The starting design was a 64-residue minibinder modelled against a putative phage metallopeptidase domain-containing protein.

Target sequence: MKNDVGFVVQQRPYPPDWLFALDTPNFAPAPELWKWIKQIFLNPEHKLFNPDHQHLGAFYYPQIAVIWANGGFRKQGRFVVGQAEKIMINAGGWKKARQEEQYYQWFQTMPEYLITIDAQYAKQSNDVNFCALIEHELYHIAHKLDEWGAPSYNRETGKPKLEIRSHDVEEFVGVVRRYGATSKEIEEMAKAVNSRPEVSKADIYHACGTCYLKVV

Starting binder sequence: SVKIKSKGNIFIVQKDDDGKIYLWVFRNSSDEDLFKDGDSVEFEYDDDDYTLVKENGEYRLFKD

Predicted complex (target, then binder):
Amino acid sequence: MKNDVGFVVQQRPYPPDWLFALDTPNFAPAPELWKWIKQIFLNPEHKLFNPDHQHLGAFYYPQIAVIWANGGFRKQGRFVVGQAEKIMINAGGWKKARQEEQYYQWFQTMPEYLITIDAQYAKQSNDVNFCALIEHELYHIAHKLDEWGAPSYNRETGKPKLEIRSHDVEEFVGVVRRYGATSKEIEEMAKAVNSRPEVSKADIYHACGTCYLKVV
Amino acid sequence: SVKIKSKGNIFIVQKDDDGKIYLWVFRNSSDEDLFKDGDSVEFEYDDDDYTLVKENGEYRLFKD
């Protein structure tokens, strides 16, 4: 005889519906998305734990803040579906004050880092592609290395030092075709491409919306 | 924890230290769940057999 057991269903967060009702660009703070990130990618007990992001576990929302954005933009002819940035206000006077006021309205403090996710893409994407987008943005917030290549820490707080990191690879296919790998990262990327994906092969094909969104 | 793939979905079943069961659902479709009412999948976890089913739009878990 089969016994019904109690359990809790966990699904990824979605942007709030009200965000799509406005005709102008709008934003919604997403503390629920940071909570979800911590529960899966930063949790060693979860099957989707990724130790490459482990340095982020020492930080709380909104030290690393997350926001949904409705009102996309293009960069070099491509839609931006995700962004990670270090918060630095390079303005003075009332221009600075207005930017600071916006962060205080959203987060009640100044965040150190901000992850922005395009709400339209997040709503349309399947869950595996959404996971890949989130991990893509998490990789941008790297554990800063010292001059010897070891992870560095703030001496007073003991927390990891963070920095924004570019993608592993930025190179033309034509250069690699003519001269082979021009960096270790290109060789490692080729290995990853030729290996079985750790999450799922079929699910990975939907992961990278940002790199393949083009202006038509 | 254990990972199960069925009907394009990835299910991750996890017990905490108190024996509470969490079902994480990662769908491979944006429009509708391809794991439909009446679908089921069996799996083993911690030497026990389980059946995950969908009934009336809700997931239910049975220990065999």

The binder's third strand, including I21 to V25, paired through backbone hydrogen bonds with target V8 and Q10, and its sixth strand ran along target N3 to V5. Binder I21, L23, Y59 and L61 gathered around target F7, while I12, W24 and F26 lay against a surface formed by target Q39, I40, H46 to L48, D127 and C131. The loop carrying binder R27 and N28 reached target N126 and D127.

All structures and binding effects here are computed and would need confirming by experiment. Each variant was built on, and compared with, the best design so far, called the template.

## Variant 1: L23E+E42N

For predicted binding, L23E+E42N was very harmful. No reliable complex emerged. Binder L23 had rested against target F7 from the middle of the paired strand, whereas E42 had no lasting contact. A charge beside that aromatic ring is the likelier cause, though the changes were not separated.

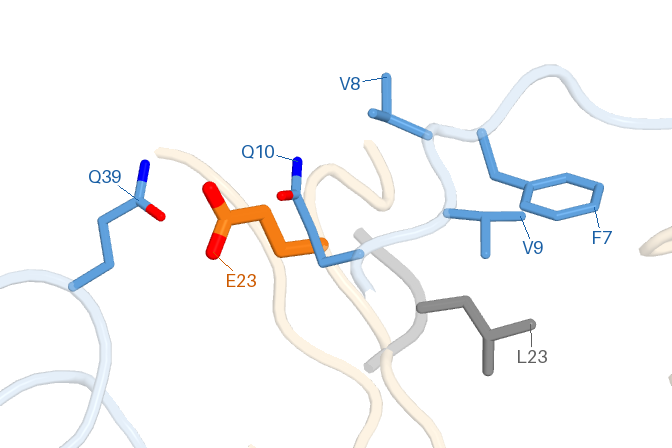
L23E near target F7, V8, V9 and Q10, with the variant overlaid on the template's pose (old side chain gray, new orange, target residues blue). Throughout, dashed lines are the polar contacts of just the one model drawn; only those that persist from model to model count as bonds in the text.

## Variant 2: D17E+Y22T

After D17E+Y22T, the binder was predicted to hold the target more tightly, and this became the template. Binder Y22 had touched target V8 and Q10, while threonine kept only Q10. Loop position 17 stayed off the interface, and binder N28 lost its hydrogen bond to target N126. Threonine generally suits strands, but the contacts do not explain the gain.

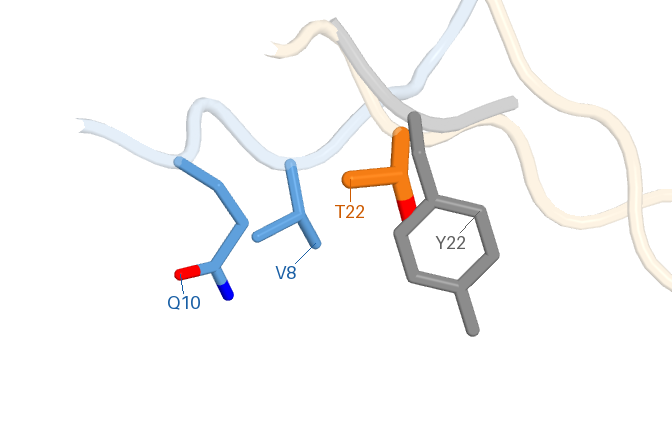
Y22T beside target V8 and Q10.

## Variant 3: I12K+L23E

I12K+L23E sharply decreased the computed affinity. The binder could no longer be placed with confidence. Its I12 had lain against target H46, K47 and L48, and its L23 against F7 and V9. Both nonpolar side chains became charged, and lysine may also have been repelled by target K47. L23E had now featured in two such collapses.

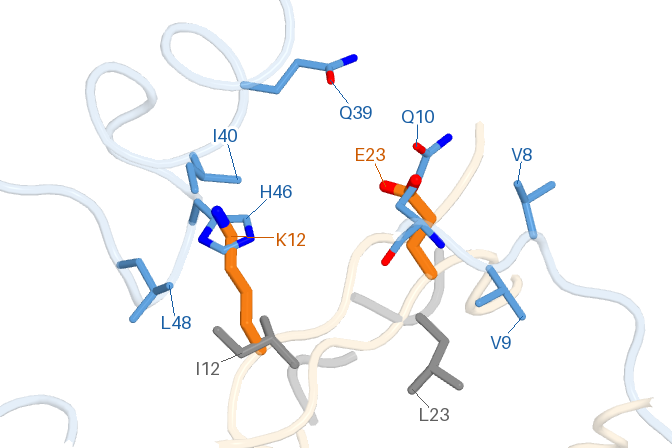
L23E and I12K overlaid on the template's pose, near target V9, Q10, H46 and L48.

## Variant 4: E42D+K63R

In the model, E42D+K63R seemed favorable to binding, and both changes were kept. Binder position 42 made no steady contact either way, and R63 formed the same backbone hydrogen bond to target N3 as lysine had. Both swaps preserved charge, and the contacts offer no reason for the improvement.

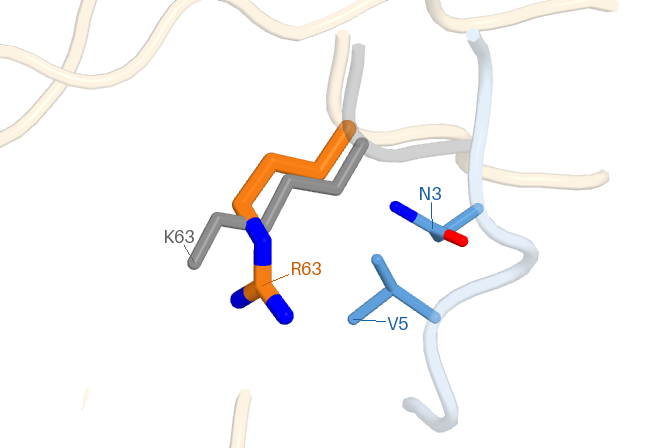
K63R beside target N3 and V5.

## Variant 5: L23F+F26V+L61H+R63K

The predicted interaction between the target and the L23F+F26V+L61H+R63K variant suffered badly. No dependable binding arrangement was found. Binder F26 had spanned target I40, L48, D127 and C131, a reach valine lacks. Around target F7, binder L23 became bulkier and L61 more polar. Any of these could have disturbed the fit, while R63K merely restored an earlier residue.

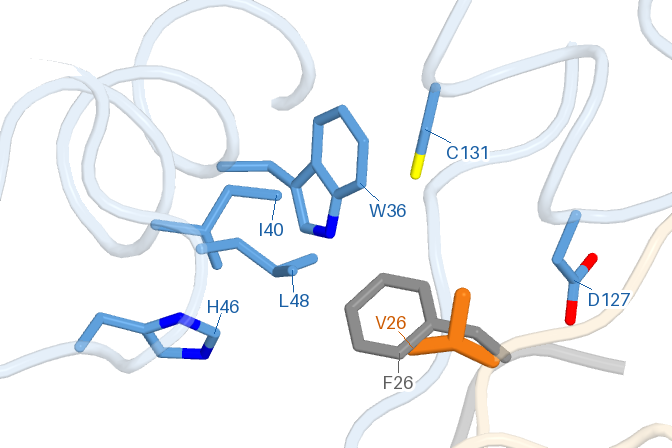
F26V overlaid on the template's pose, among target I40, L48, D127 and C131.

## Variant 6: K3L+K5R+V53S

K3L+K5R+V53S was beneficial for predicted binding and gave the next template. Binder K5 had only grazed target V199 and S200, but arginine hydrogen-bonded to the backbone of E198 and V199. Binder L3 kept the contact with target K47 while giving up lysine's hydrogen bond to E198, and position 53 remained uninvolved. Arginine's extra donors and the removal of a positive charge beside K47 may both have helped.

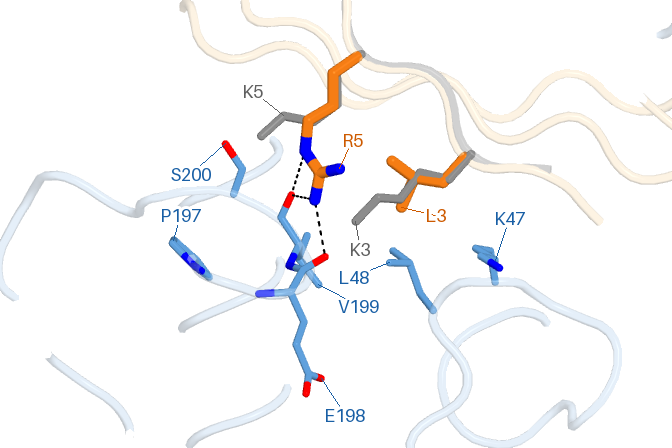
K5R and K3L near target K47, E198, V199 and S200.

## Variant 7: Q14Y+T22I+R60V+L61V

With Q14Y+T22I+R60V+L61V, the modelled hold on the target was much looser. Binder V60 could not keep arginine's salt bridge to target D4, and V61 still touched V5 and F7 but lost the backbone bond to V5. Binder Y14 settled against target H46 and I22 reached V8, yet L23 came away from F7, and W24 from Q39 and H46. A loosened sixth strand is a plausible contributor.

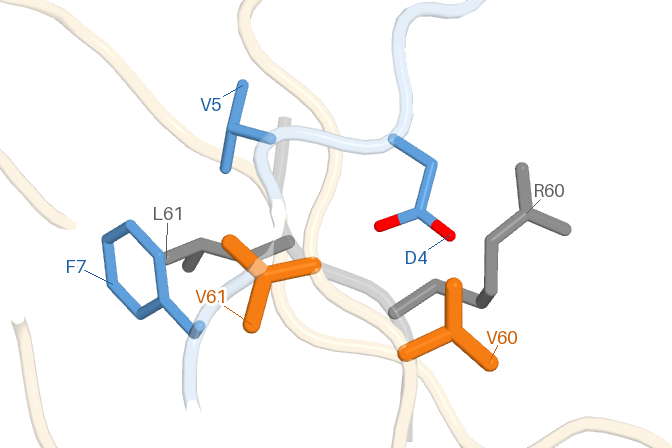
L61V and R60V beside target D4, V5 and F7.

## Variant 8: N28D+K36Q

N28D+K36Q left the computed affinity essentially unaltered, and neither change was kept. Binder position 28 stayed against target V128 and traded a hydrogen bond to N126 for one to S200, apparently an even exchange. Binder position 36 had no steady contact before or after.

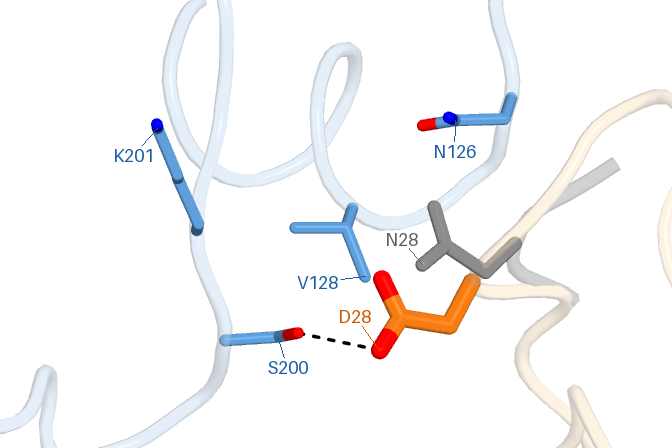
N28D among target N126, V128, S200 and K201.

## Variant 9: I21L+R27K+N28R+D49T

I21L+R27K+N28R+D49T appeared to favor predicted binding, and the template took all four changes. Binder R28 used its backbone to bond with target N126 and extended to S200 and the backbone of K201. Binder K27 kept its backbone bonds to target D127 but lost arginine's salt bridge there and its hydrogen bond to Y14. Binder L21 preserved the contacts with target F7 and V8, and T49 made none. The longer reach of R28 may have outweighed the losses, though it was not tested alone.

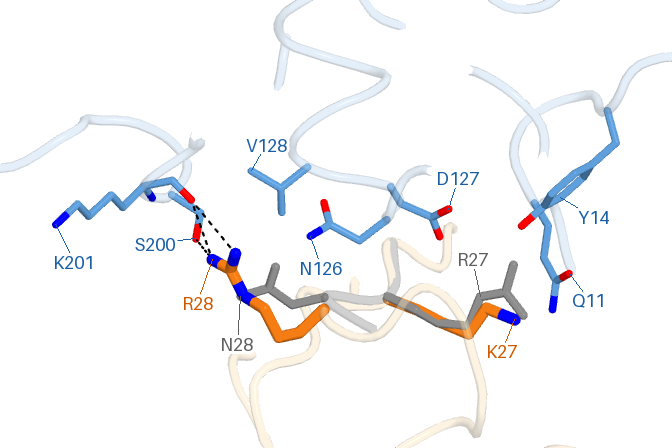
R27K and N28R near target Y14, N126, D127, S200 and K201.

## Variant 10: L21I+E58K

The modelled interaction was largely unaffected by L21I+E58K, so the template stood. Like leucine, binder I21 leaned on target F7 and paired with V8. Position 58 stayed clear of the target, and binder F26 lost its touch on target H46. The two isomers looked interchangeable at position 21.

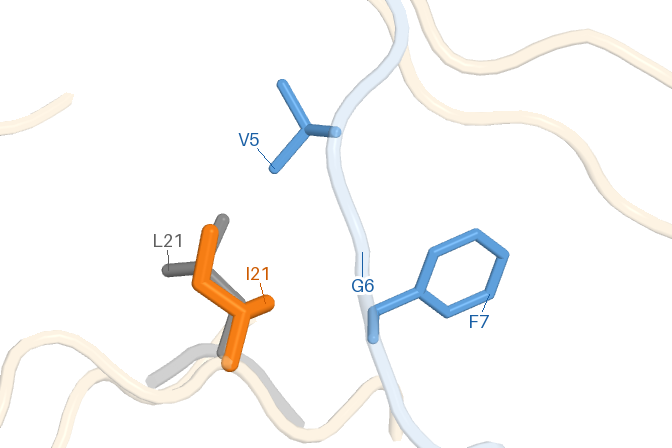
L21I beside target V5, G6 and F7.

## Variant 11: I12S+Y59F

For computed binding, I12S+Y59F was strongly detrimental. Binder S12 hydrogen-bonded to target H46 but gave up isoleucine's packing across H46, K47 and L48. Binder F59 touched target F7 and V9 as tyrosine had, while R28 lost its bond to S200. The lost nonpolar bulk at position 12 is the likelier explanation, consistent with the variant containing I12K.

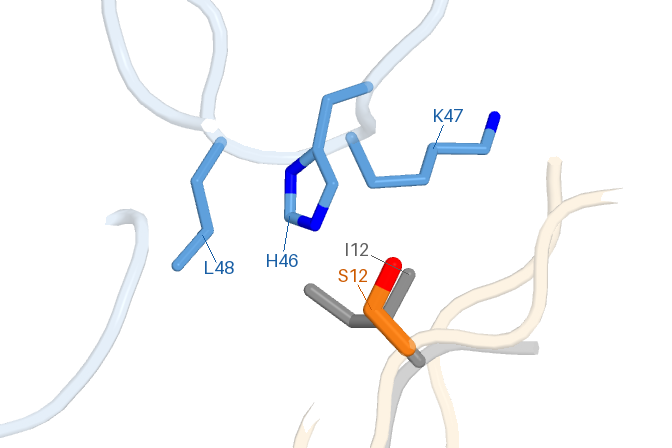
I12S beside target H46, K47 and L48.

## Variant 12: I10A+V25A+F26T

After I10A+V25A+F26T, the binder was expected to hold on far more loosely. The model found no convincing placement. Binder I10 had touched target V199, V25 had paired with Q10, and F26 had nestled among I40, H46, L48, D127 and C131. Shrinking all three probably stripped away nonpolar contact, and alanine also supports strands less well than valine.

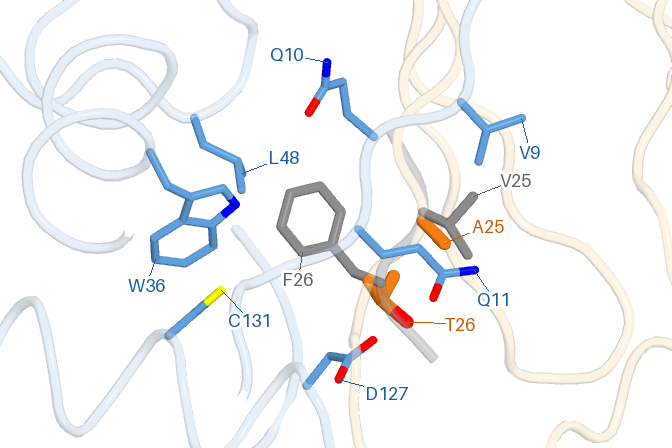
F26T and V25A overlaid on the template's pose, near target Q10, L48, D127 and C131.

## Variant 13: L21I+W24I

L21I+W24I greatly lowered the predicted affinity. Binder W24 had covered target Q10, Q39, I40 and H46, whereas isoleucine reached only Q10 and H46. Its neighbors slipped too, with binder T22 leaving target Q10 and F26 leaving I40. Since L21I kept its contacts and had been tolerated in variant 10, the missing indole ring was probably responsible.

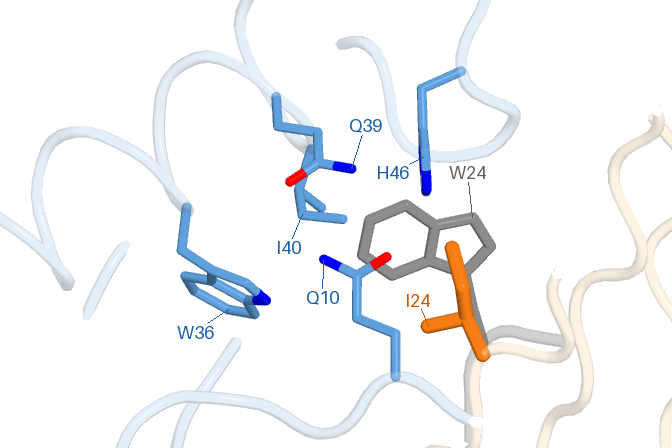
W24I among target Q10, Q39, I40 and H46.

## Variant 14: L21D+T51I

L21D+T51I seemed unfavorable to modelled binding. Binder D21 still paired with target V8 and touched F7, now along with V5, but it put a carboxylate into nonpolar surroundings. Binder I51 stayed against target K2 without threonine's hydrogen bond, and binder S1 lost its bond to target E45. Either change could account for the decline.

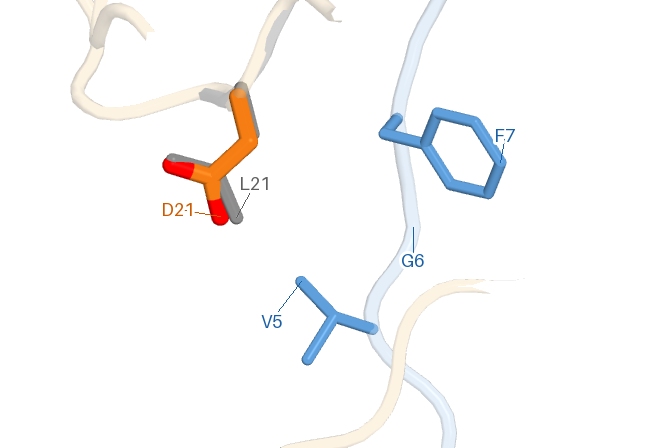
L21D beside target V5, G6 and F7.

## Variant 15: L21V+W24F+R28N+R63I

The computed interaction suffered with L21V+W24F+R28N+R63I. Binder F24 retained target Q10, I40 and H46 but not Q39. Binder N28 touched target V128 and lost the bonds to N126, S200 and K201, while V21 and I63 kept their backbone pairing. The smaller ring and the shorter loop side chain were both plausible costs. The drop was milder than in the W24I variant, hinting that an aromatic ring partly replaces tryptophan.

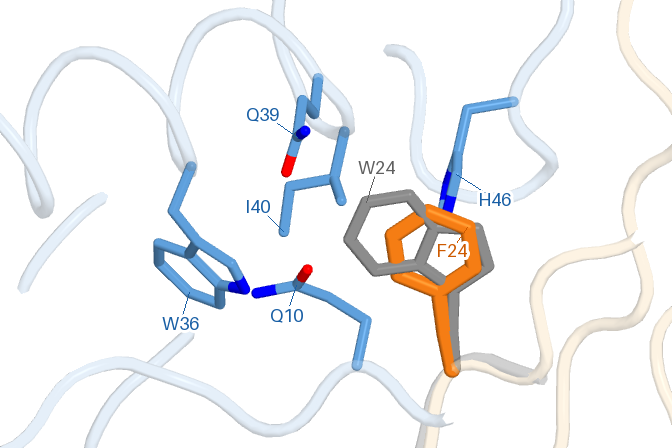
W24F among target Q10, Q39, I40 and H46.

## Variant 16: L21F+S30D+R60Y+R63F

L21F+S30D+R60Y+R63F did severe harm to predicted binding. Binder F21 touched target V5 instead of F7, Y60 lost the salt bridge to D4, and F63 kept its backbone bond to N3 but left V5. Binder D30 hydrogen-bonded to target N126 in place of serine's bond to the Q124 backbone. Blame cannot be divided, but as in variant 7, losing the pairing with D4 accompanied a large decline.

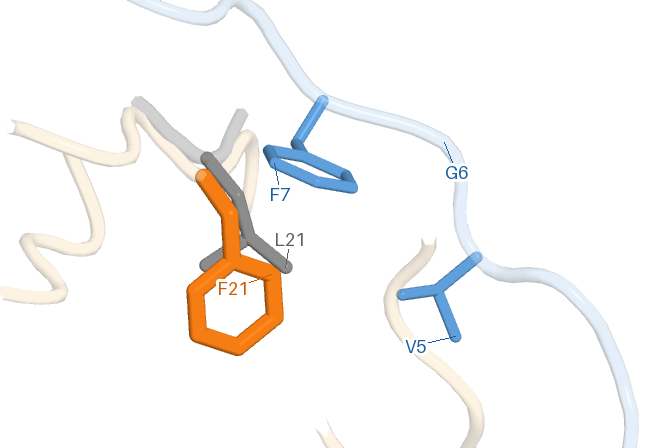
L21F beside target V5, G6 and F7.

## Variant 17: Q14Y+W24L

With Q14Y+W24L, the predicted grip was far weaker than the template's. Binder L24 touched target Q10, Q11 and I40 but abandoned Q39 and H46, and binder F26 came away from I40 and H46. Binder Y14 exchanged glutamine's bond to the target E45 backbone for a bond to Q10 and contact with H46. Leucine probably could not fill tryptophan's space, although Q14Y, also present in variant 7, may have contributed.

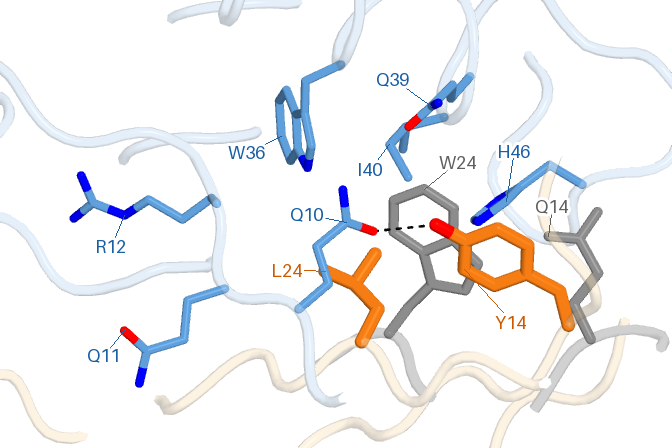
W24L and Q14Y near target Q10, Q39, I40 and H46.

## The final design

The best design was variant 9, which carried K3L+K5R+D17E+I21L+Y22T+R27K+N28R+E42D+D49T+V53S+K63R. It was predicted to bind far better than the start, with a confidently modelled interface.

Final binder sequence: SVLIRSKGNIFIVQKDEDGKLTLWVFKRSSDEDLFKDGDSVDFEYDDDTYTLSKENGEYRLFRD

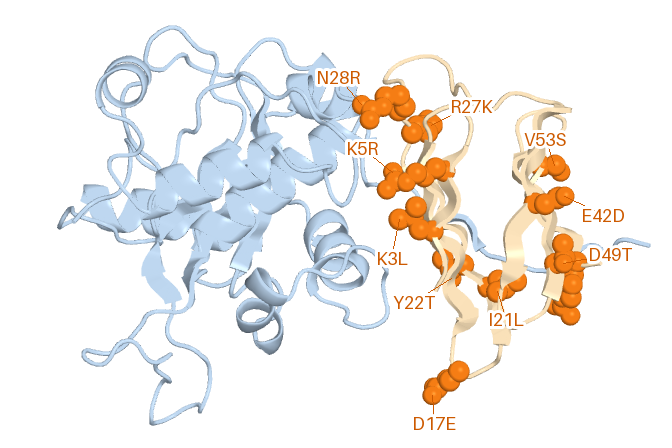
The final complex, with the target pale blue, the binder pale orange and the side chains that differ from the start as orange spheres.

## What this target wants

The predictions favored a binder that paired its third strand with target V8 and Q10 and its sixth with N3 and V5. Around target F7, they favored leucine at binder 23 and 61, leucine or isoleucine at 21, and the retained aromatic at 59. Against target Q39, I40, H46, L48 and C131, the preferred set was isoleucine at binder 12, tryptophan at 24 and phenylalanine at 26.

At the edges, the better models had arginine at binder 60 to meet target D4, and at 5 and 28 to reach the target loop from V199 to K201. Binder 27 kept its backbone bonds to target D127 as either arginine or lysine.

The predictions argued against charged or small polar residues at binder 12, 21 and 23, smaller side chains at 24 and 26, and an uncharged residue at 60. Because every variant combined changes, these preferences remain inferences, best supported for W24 and L23.